A binder at this site had to fit a surface with mixed chemistry: a helix bearing aromatic, acidic and small polar side chains, followed by a largely hydrophobic loop beside a strand. The problem was to cover the nonpolar groups while giving the polar ones suitable partners. The target was a DUF4242 domain-containing protein from Gammaproteobacteria incertae sedis, possibly a single domain of it.

Target sequence: MYVAIRHEISDSNAFWEKASSFVIPPDIKLLYSFPNQDGAKGNCLWEAESVAAVKKFVEGNLGQFSINEYYEVNPNNSIGIQ

Starting nanobody: QVQLQESGGGLVQAGGSLRLSCTYSGQIFHIVKLGWFRQAPGKERETVATILVYATGTQYADAVKGRFTISRDNAKDTVYLEMNSLKPEDTAVYYCASKLFGSRTPEWDNWGQGTQVTVSS

Predicted complex (target, then binder):
């Protein structure tokens, strides 16, 4: 399944420093990342078995630097994903 | 894949200045951090400076603070290391590296071939 995330990033330097150093576990896969120009906002697309698996990882590593909204993507009505 | 190419190394007298450049190409939109590293003969490779791609943060090794500056030019896909007040102990091969977002390892993902910097006394 696919999980989209909208990030509102409160500490851009801390968020992106942590994002540069974390190790993604084998049960989730980052497909796309769409940061804005100043790094205070971002959107991501993940492939995973559940929203909970993605949320656990992202909140555990980045949740103190951002407010994150998670939702399951409908691939059948999406353009650009397999 | 990201390809990295360093340039700007050479021989310089102590107290002099050099500017290193590193151009990056390929799938560069995955780069989250860029860095300069150096390795002197018989020593382990060490971090010199790093810069975030999606924010403003930079970090420097203590030995180079106040003398070296890392910067980026996004229009040219280039990261720079401005080296001032050079000392003989700055003599090393300097490497550019990139860290990719979504990596499954803690290591830096891609490395250039290196450029020699030699500081004479």

All structures and outcomes here were computed, and none was checked by experiment. Numbering runs sequentially along each chain and follows no antibody scheme. Each mutant was compared with the baseline, the best design up to that point.

## Mutant 1: S103P

S103P, in the nanobody's CDR3, was expected to hurt. Ser103 had shared a backbone hydrogen bond with Ile24 in the target's loop, and the mutant could not be docked with confidence. Proline's ring restricts the backbone, which may have distorted CDR3.

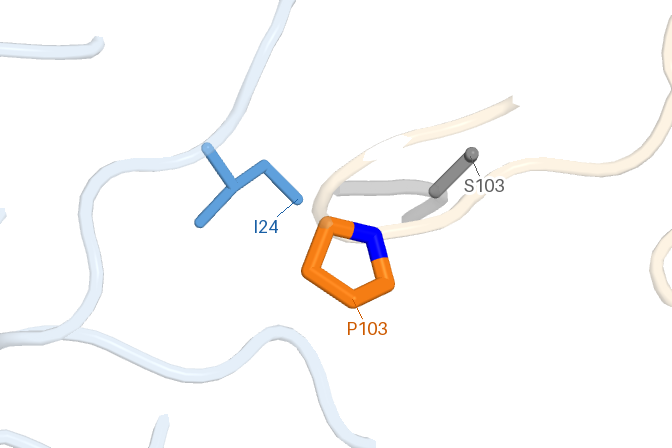
S103P near target Ile24, with the old side chain gray, the new one orange and the target blue. Each close-up shows one of several predicted models, with close polar atoms joined by dashes; a bond that most other predictions lack is treated as absent in the text.

## Mutant 2: V32I

In CDR1, V32I was expected to help. Val32 had rested against Trp16 and Ser20 of the target's helix, and isoleucine kept these partners while also reaching Ala19. Its extra carbon probably filled space beside that small side chain. This mutant became the baseline.

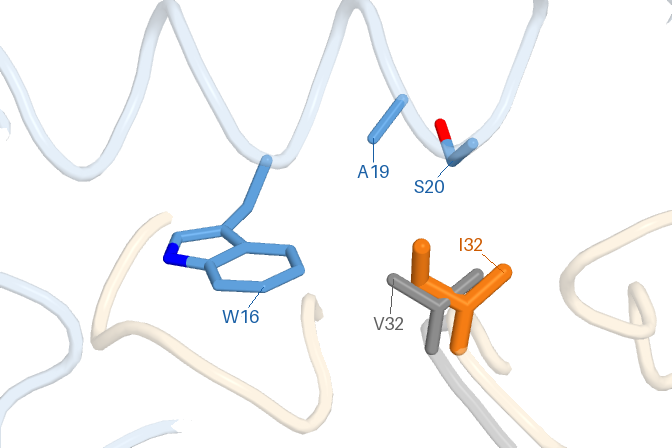
V32I with target Trp16, Ala19 and Ser20.

## Mutant 3: L52F

The CDR2 mutation L52F was expected to hurt badly. Leu52 had lain against target Asn13, Trp16 and Glu17, whereas phenylalanine gave no reliable complex. Both are hydrophobic, so the fit to the helix probably depended on shape.

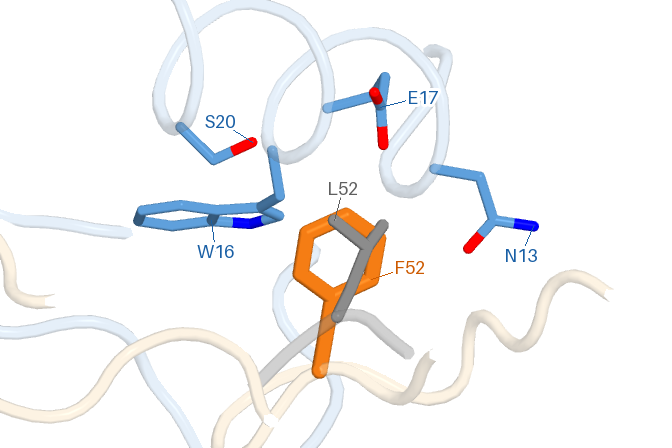
L52F with target Asn13, Trp16, Glu17 and Ser20.

## Mutant 4: F29S

F29S, in CDR1, was expected to help, and it joined V32I in the baseline. Neither phenylalanine nor serine kept steady contact with the target, so the contacts did not explain the gain. An indirect effect on the shape of CDR1 was possible.

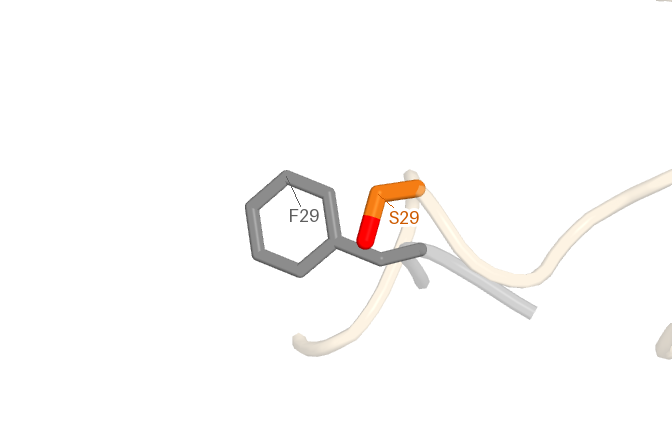
F29S, with no target residue near enough to draw.

## Mutant 5: G102L

Enlarging a CDR3 residue with G102L was expected to hurt. Gly102 had only grazed target Ile24 and Leu30, and leucine settled against Leu30. However, the nanobody's Arg104 lost its hydrogen bonds to the target backbone at Pro25 and Ile28, and its Pro106 came away from target Val23. The new hydrophobic contact apparently came at the price of shifting the loop.

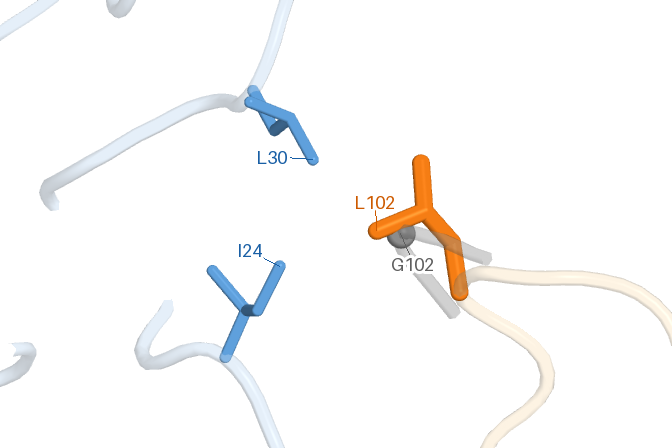
G102L with target Ile24 and Leu30.

## Mutant 6: P106G

P106G, farther along CDR3, was expected to hurt. Proline had packed against target Val23, while glycine merely brushed Ser21 and Val23. Hydrogen bonds also disappeared from the nanobody's Lys33, Ser103 and Arg104 to target Ser20, Ile24 and Ile28, respectively. These wider losses suggested that the ring both supplied nonpolar surface and braced the loop.

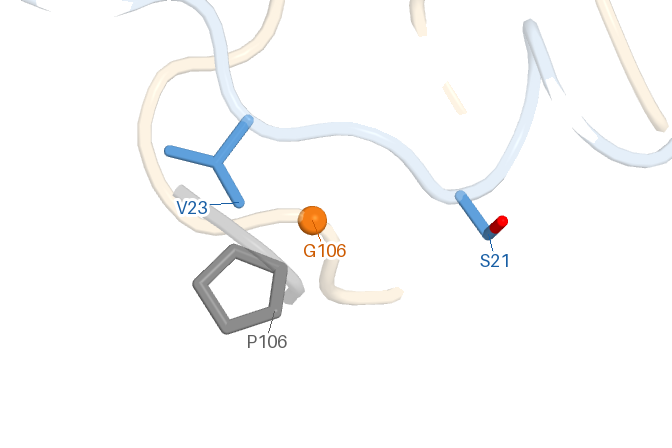
P106G with target Ser21 and Val23.

## Mutant 7: K33G

A large penalty was predicted for K33G in CDR1. Lys33 had formed a salt bridge with target Glu17, besides packing against and hydrogen bonding to Ser20. With glycine, no dependable binding arrangement emerged. The positive charge probably mattered opposite the acidic helix, although the mutation also removed bulk and loosened the backbone.

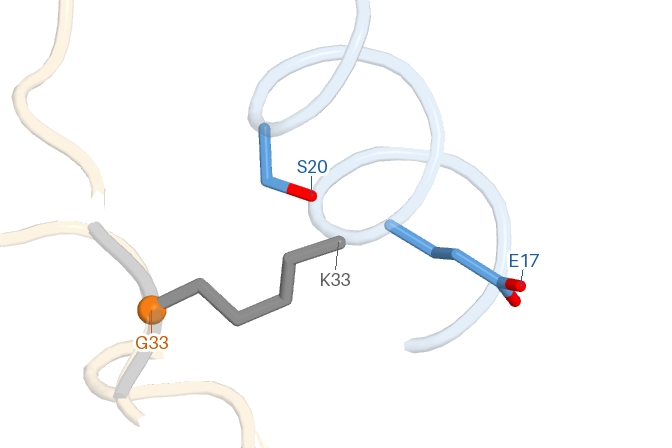
K33G with target Glu17 and Ser20.

## Mutant 8: A55G

A55G, in CDR2, was expected to hurt severely. Ala55 had nestled against target Ser12, Asn13 and Trp16, but glycine made only glancing contact with Ser12, Asn13 and Asp38. Losing the methyl group likely left a gap beside the tryptophan and made CDR2 more flexible.

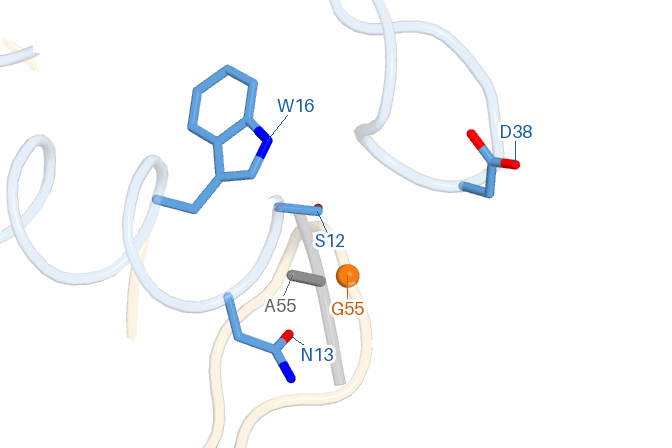
A55G with target Ser12, Asn13, Trp16 and Asp38.

## Mutant 9: S103L

The CDR3 mutation S103L was expected to help. Leucine scarcely met target Ile24 and lacked serine's backbone hydrogen bond to it. The neighboring Arg104 took over that backbone pairing and gained packing against target Ile24 and Pro26. In exchange, Arg104 gave up its bond to Ile28, and the nanobody's Lys33 lost its hold on Ser20.

The benefit therefore seemed to come from a resettling of CDR3, which proline at this position may have been too constrained to allow. The baseline now carried V32I, F29S and S103L.

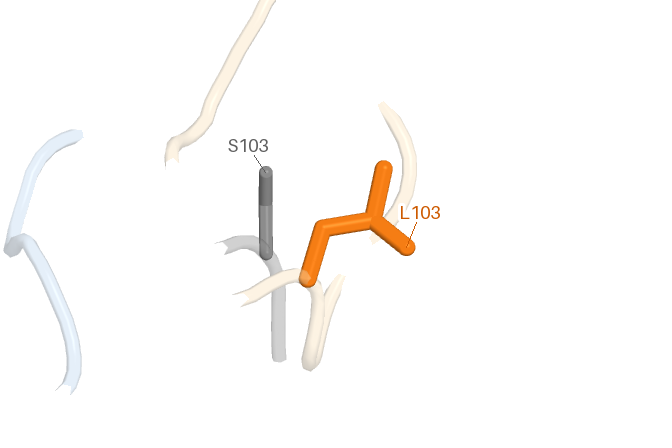
S103L, with no target residue close enough to be shown.

## Mutant 10: F101G

Removing a CDR3 ring with F101G was expected to hurt greatly. Phe101 had lodged among target Trp16, Ala19, Phe22, Leu30 and Ser33, where helix, loop and strand met. Without it, the nanobody's placement became uncertain. The ring probably served as an anchor in this mostly hydrophobic patch, which glycine could not fill.

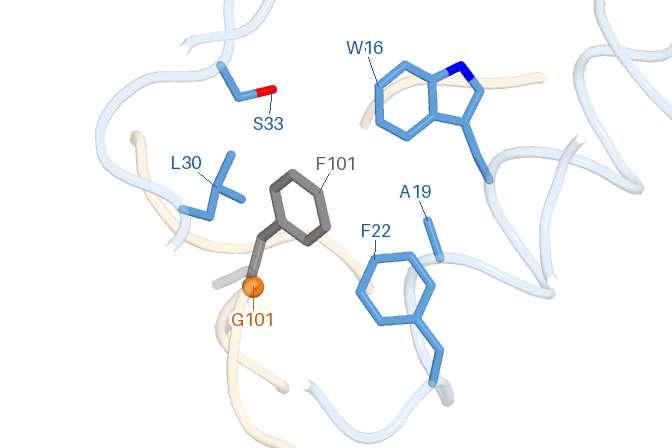
F101G laid onto the baseline's pose, with target Trp16, Ala19, Phe22, Leu30 and Ser33.

## Mutant 11: I32V

I32V, which restored the original CDR1 residue, was expected to hurt badly. In this baseline Ile32 packed against target Ala19 and Ser20, and valine reached only Ser20. The nanobody's Lys33 regained packing on Ser20, but its Arg104 lost backbone pairing and packing with Ile24, and its Pro106 left Phe22. The longer side chain thus appeared to support CDR3 as well as covering Ala19.

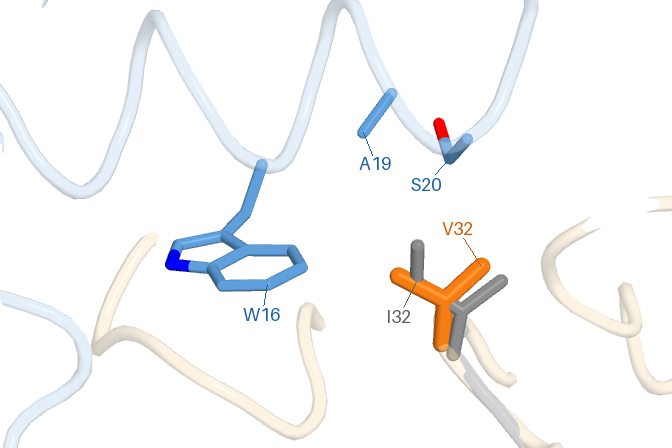
I32V with target Trp16, Ala19 and Ser20.

## Mutant 12: Q59R

Q59R, in CDR2, was expected to make little difference, and it was not kept. Glutamine had only skimmed target Glu17, whereas arginine packed against it and formed a salt bridge. The nanobody's Lys33 already paired with that carboxylate, so another positive charge may have added too little to repay the cost of shedding water.

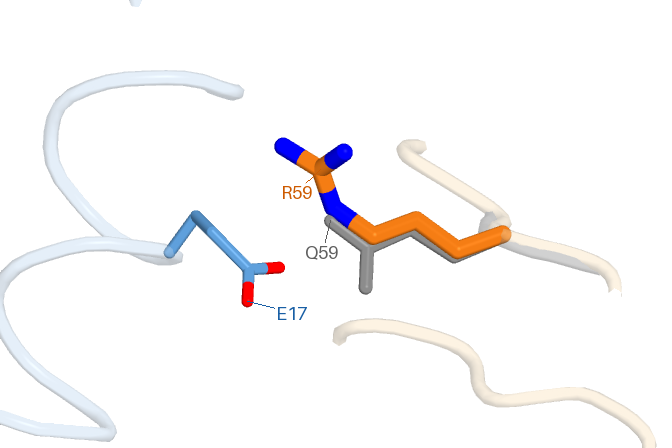
Q59R with target Glu17.

## Mutant 13: R104V

In CDR3, R104V was expected to hurt. Besides its backbone pairing with target Ile24, Arg104 had donated hydrogen bonds to the backbone of Ile24 and Pro25 and lain against Ile24 and Pro26. Valine made only faint contact with Val23 and Ile24. Although hydrophobic, this target loop exposed carbonyl oxygens, which a short nonpolar side chain presumably left unsatisfied.

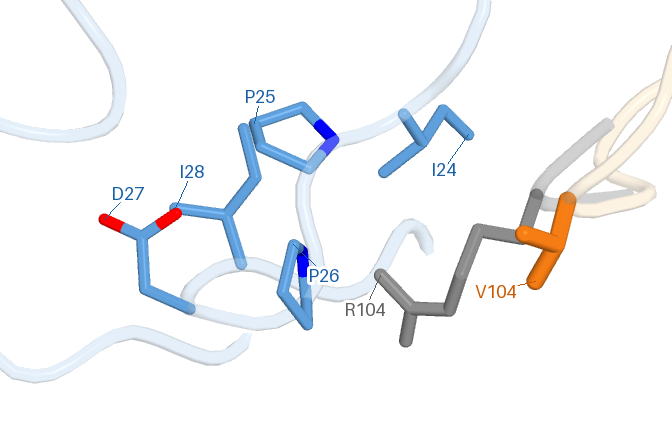
R104V with target Ile24, Pro25, Pro26, Asp27 and Ile28.

## Mutant 14: L52F

On the current baseline, L52F was again expected to hurt badly. Leucine's packing against target Asn13, Trp16 and Glu17 gave way to an uncertain complex. The intervening changes in CDR1 and CDR3 had apparently done nothing to accommodate the ring.

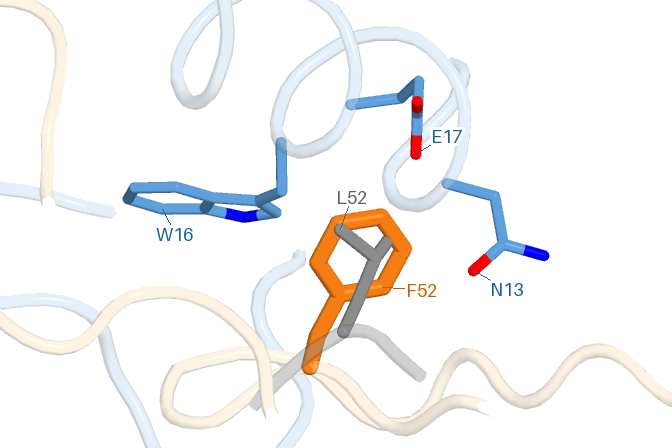
L52F with target Asn13, Trp16 and Glu17.

## Mutant 15: L52M

L52M was expected to hurt severely. Methionine is close to leucine in volume, yet it yielded no trustworthy fit against the same helix residues. It is unbranched and more flexible, which suggested that hydrophobic bulk of similar size was not enough.

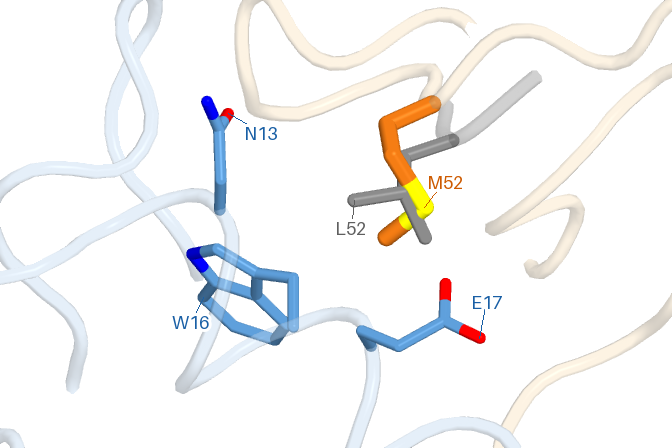
L52M with target Asn13, Trp16 and Glu17.

## Mutant 16: L52A

Shortening the side chain with L52A was expected to hurt greatly. No credible complex emerged, probably because alanine could not span target Asn13, Trp16 and Glu17. Taken together, the larger, similar-sized and smaller replacements pointed to a preference for leucine's branched shape.

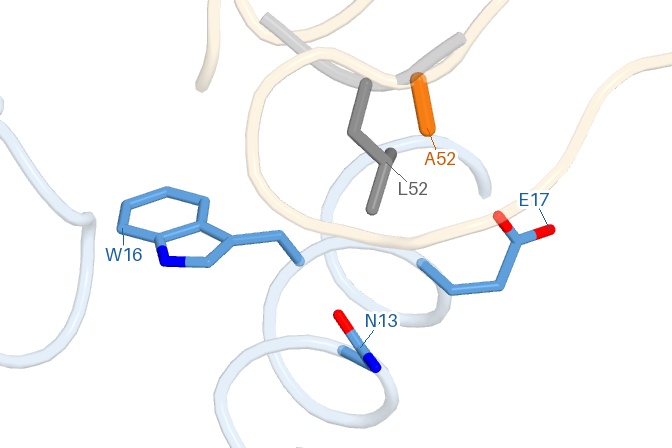
L52A with target Asn13, Trp16 and Glu17.

## What the predictions favored

The best design was mutant 9, combining F29S, V32I and S103L. It was predicted to be far better than the starting nanobody, although its modelled interface was only moderately certain.

Final sequence: QVQLQESGGGLVQAGGSLRLSCTYSGQISHIIKLGWFRQAPGKERETVATILVYATGTQYADAVKGRFTISRDNAKDTVYLEMNSLKPEDTAVYYCASKLFGLRTPEWDNWGQGTQVTVSS

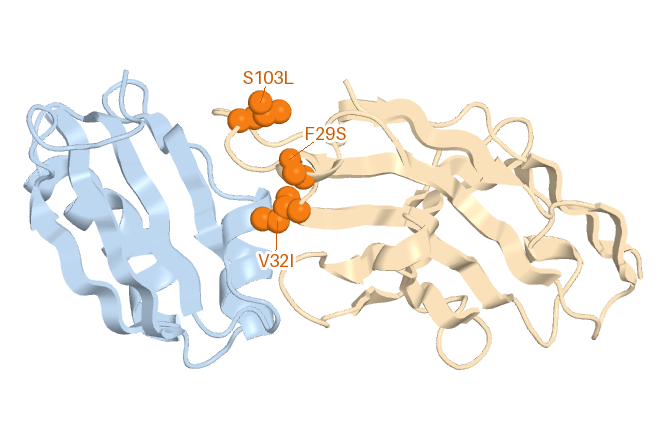
The final complex, with the target pale blue, the nanobody pale orange and the side chains that differ from the start as orange spheres.

Along the target's helix, the predictions favored closely fitted nonpolar side chains: the nanobody's Ile32 against Ala19 and Ser20, and its Leu52 and Ala55 around Asn13 and Trp16. Lys33 supplied a positive partner for target Glu17, and adding another brought no clear gain. The nanobody's Tyr54 also packed against Trp16 and Pro35, and the backbone of Thr56 and Gly57 bonded to Asn13, but these positions were never varied.

In CDR3, the predictions favored the large ring of Phe101 in the hydrophobic patch, the long hydrogen-bond donor Arg104 along the backbone of target Ile24 and Pro25, and the rigid Pro106 against target Ser20 through Val23. Ser29 and Leu103 seemed to help indirectly. The changes to avoid were glycine at nanobody positions 33, 55, 101 or 106, valine at 32 or 104, proline at 103, leucine at 102, and any of the tested replacements for Leu52.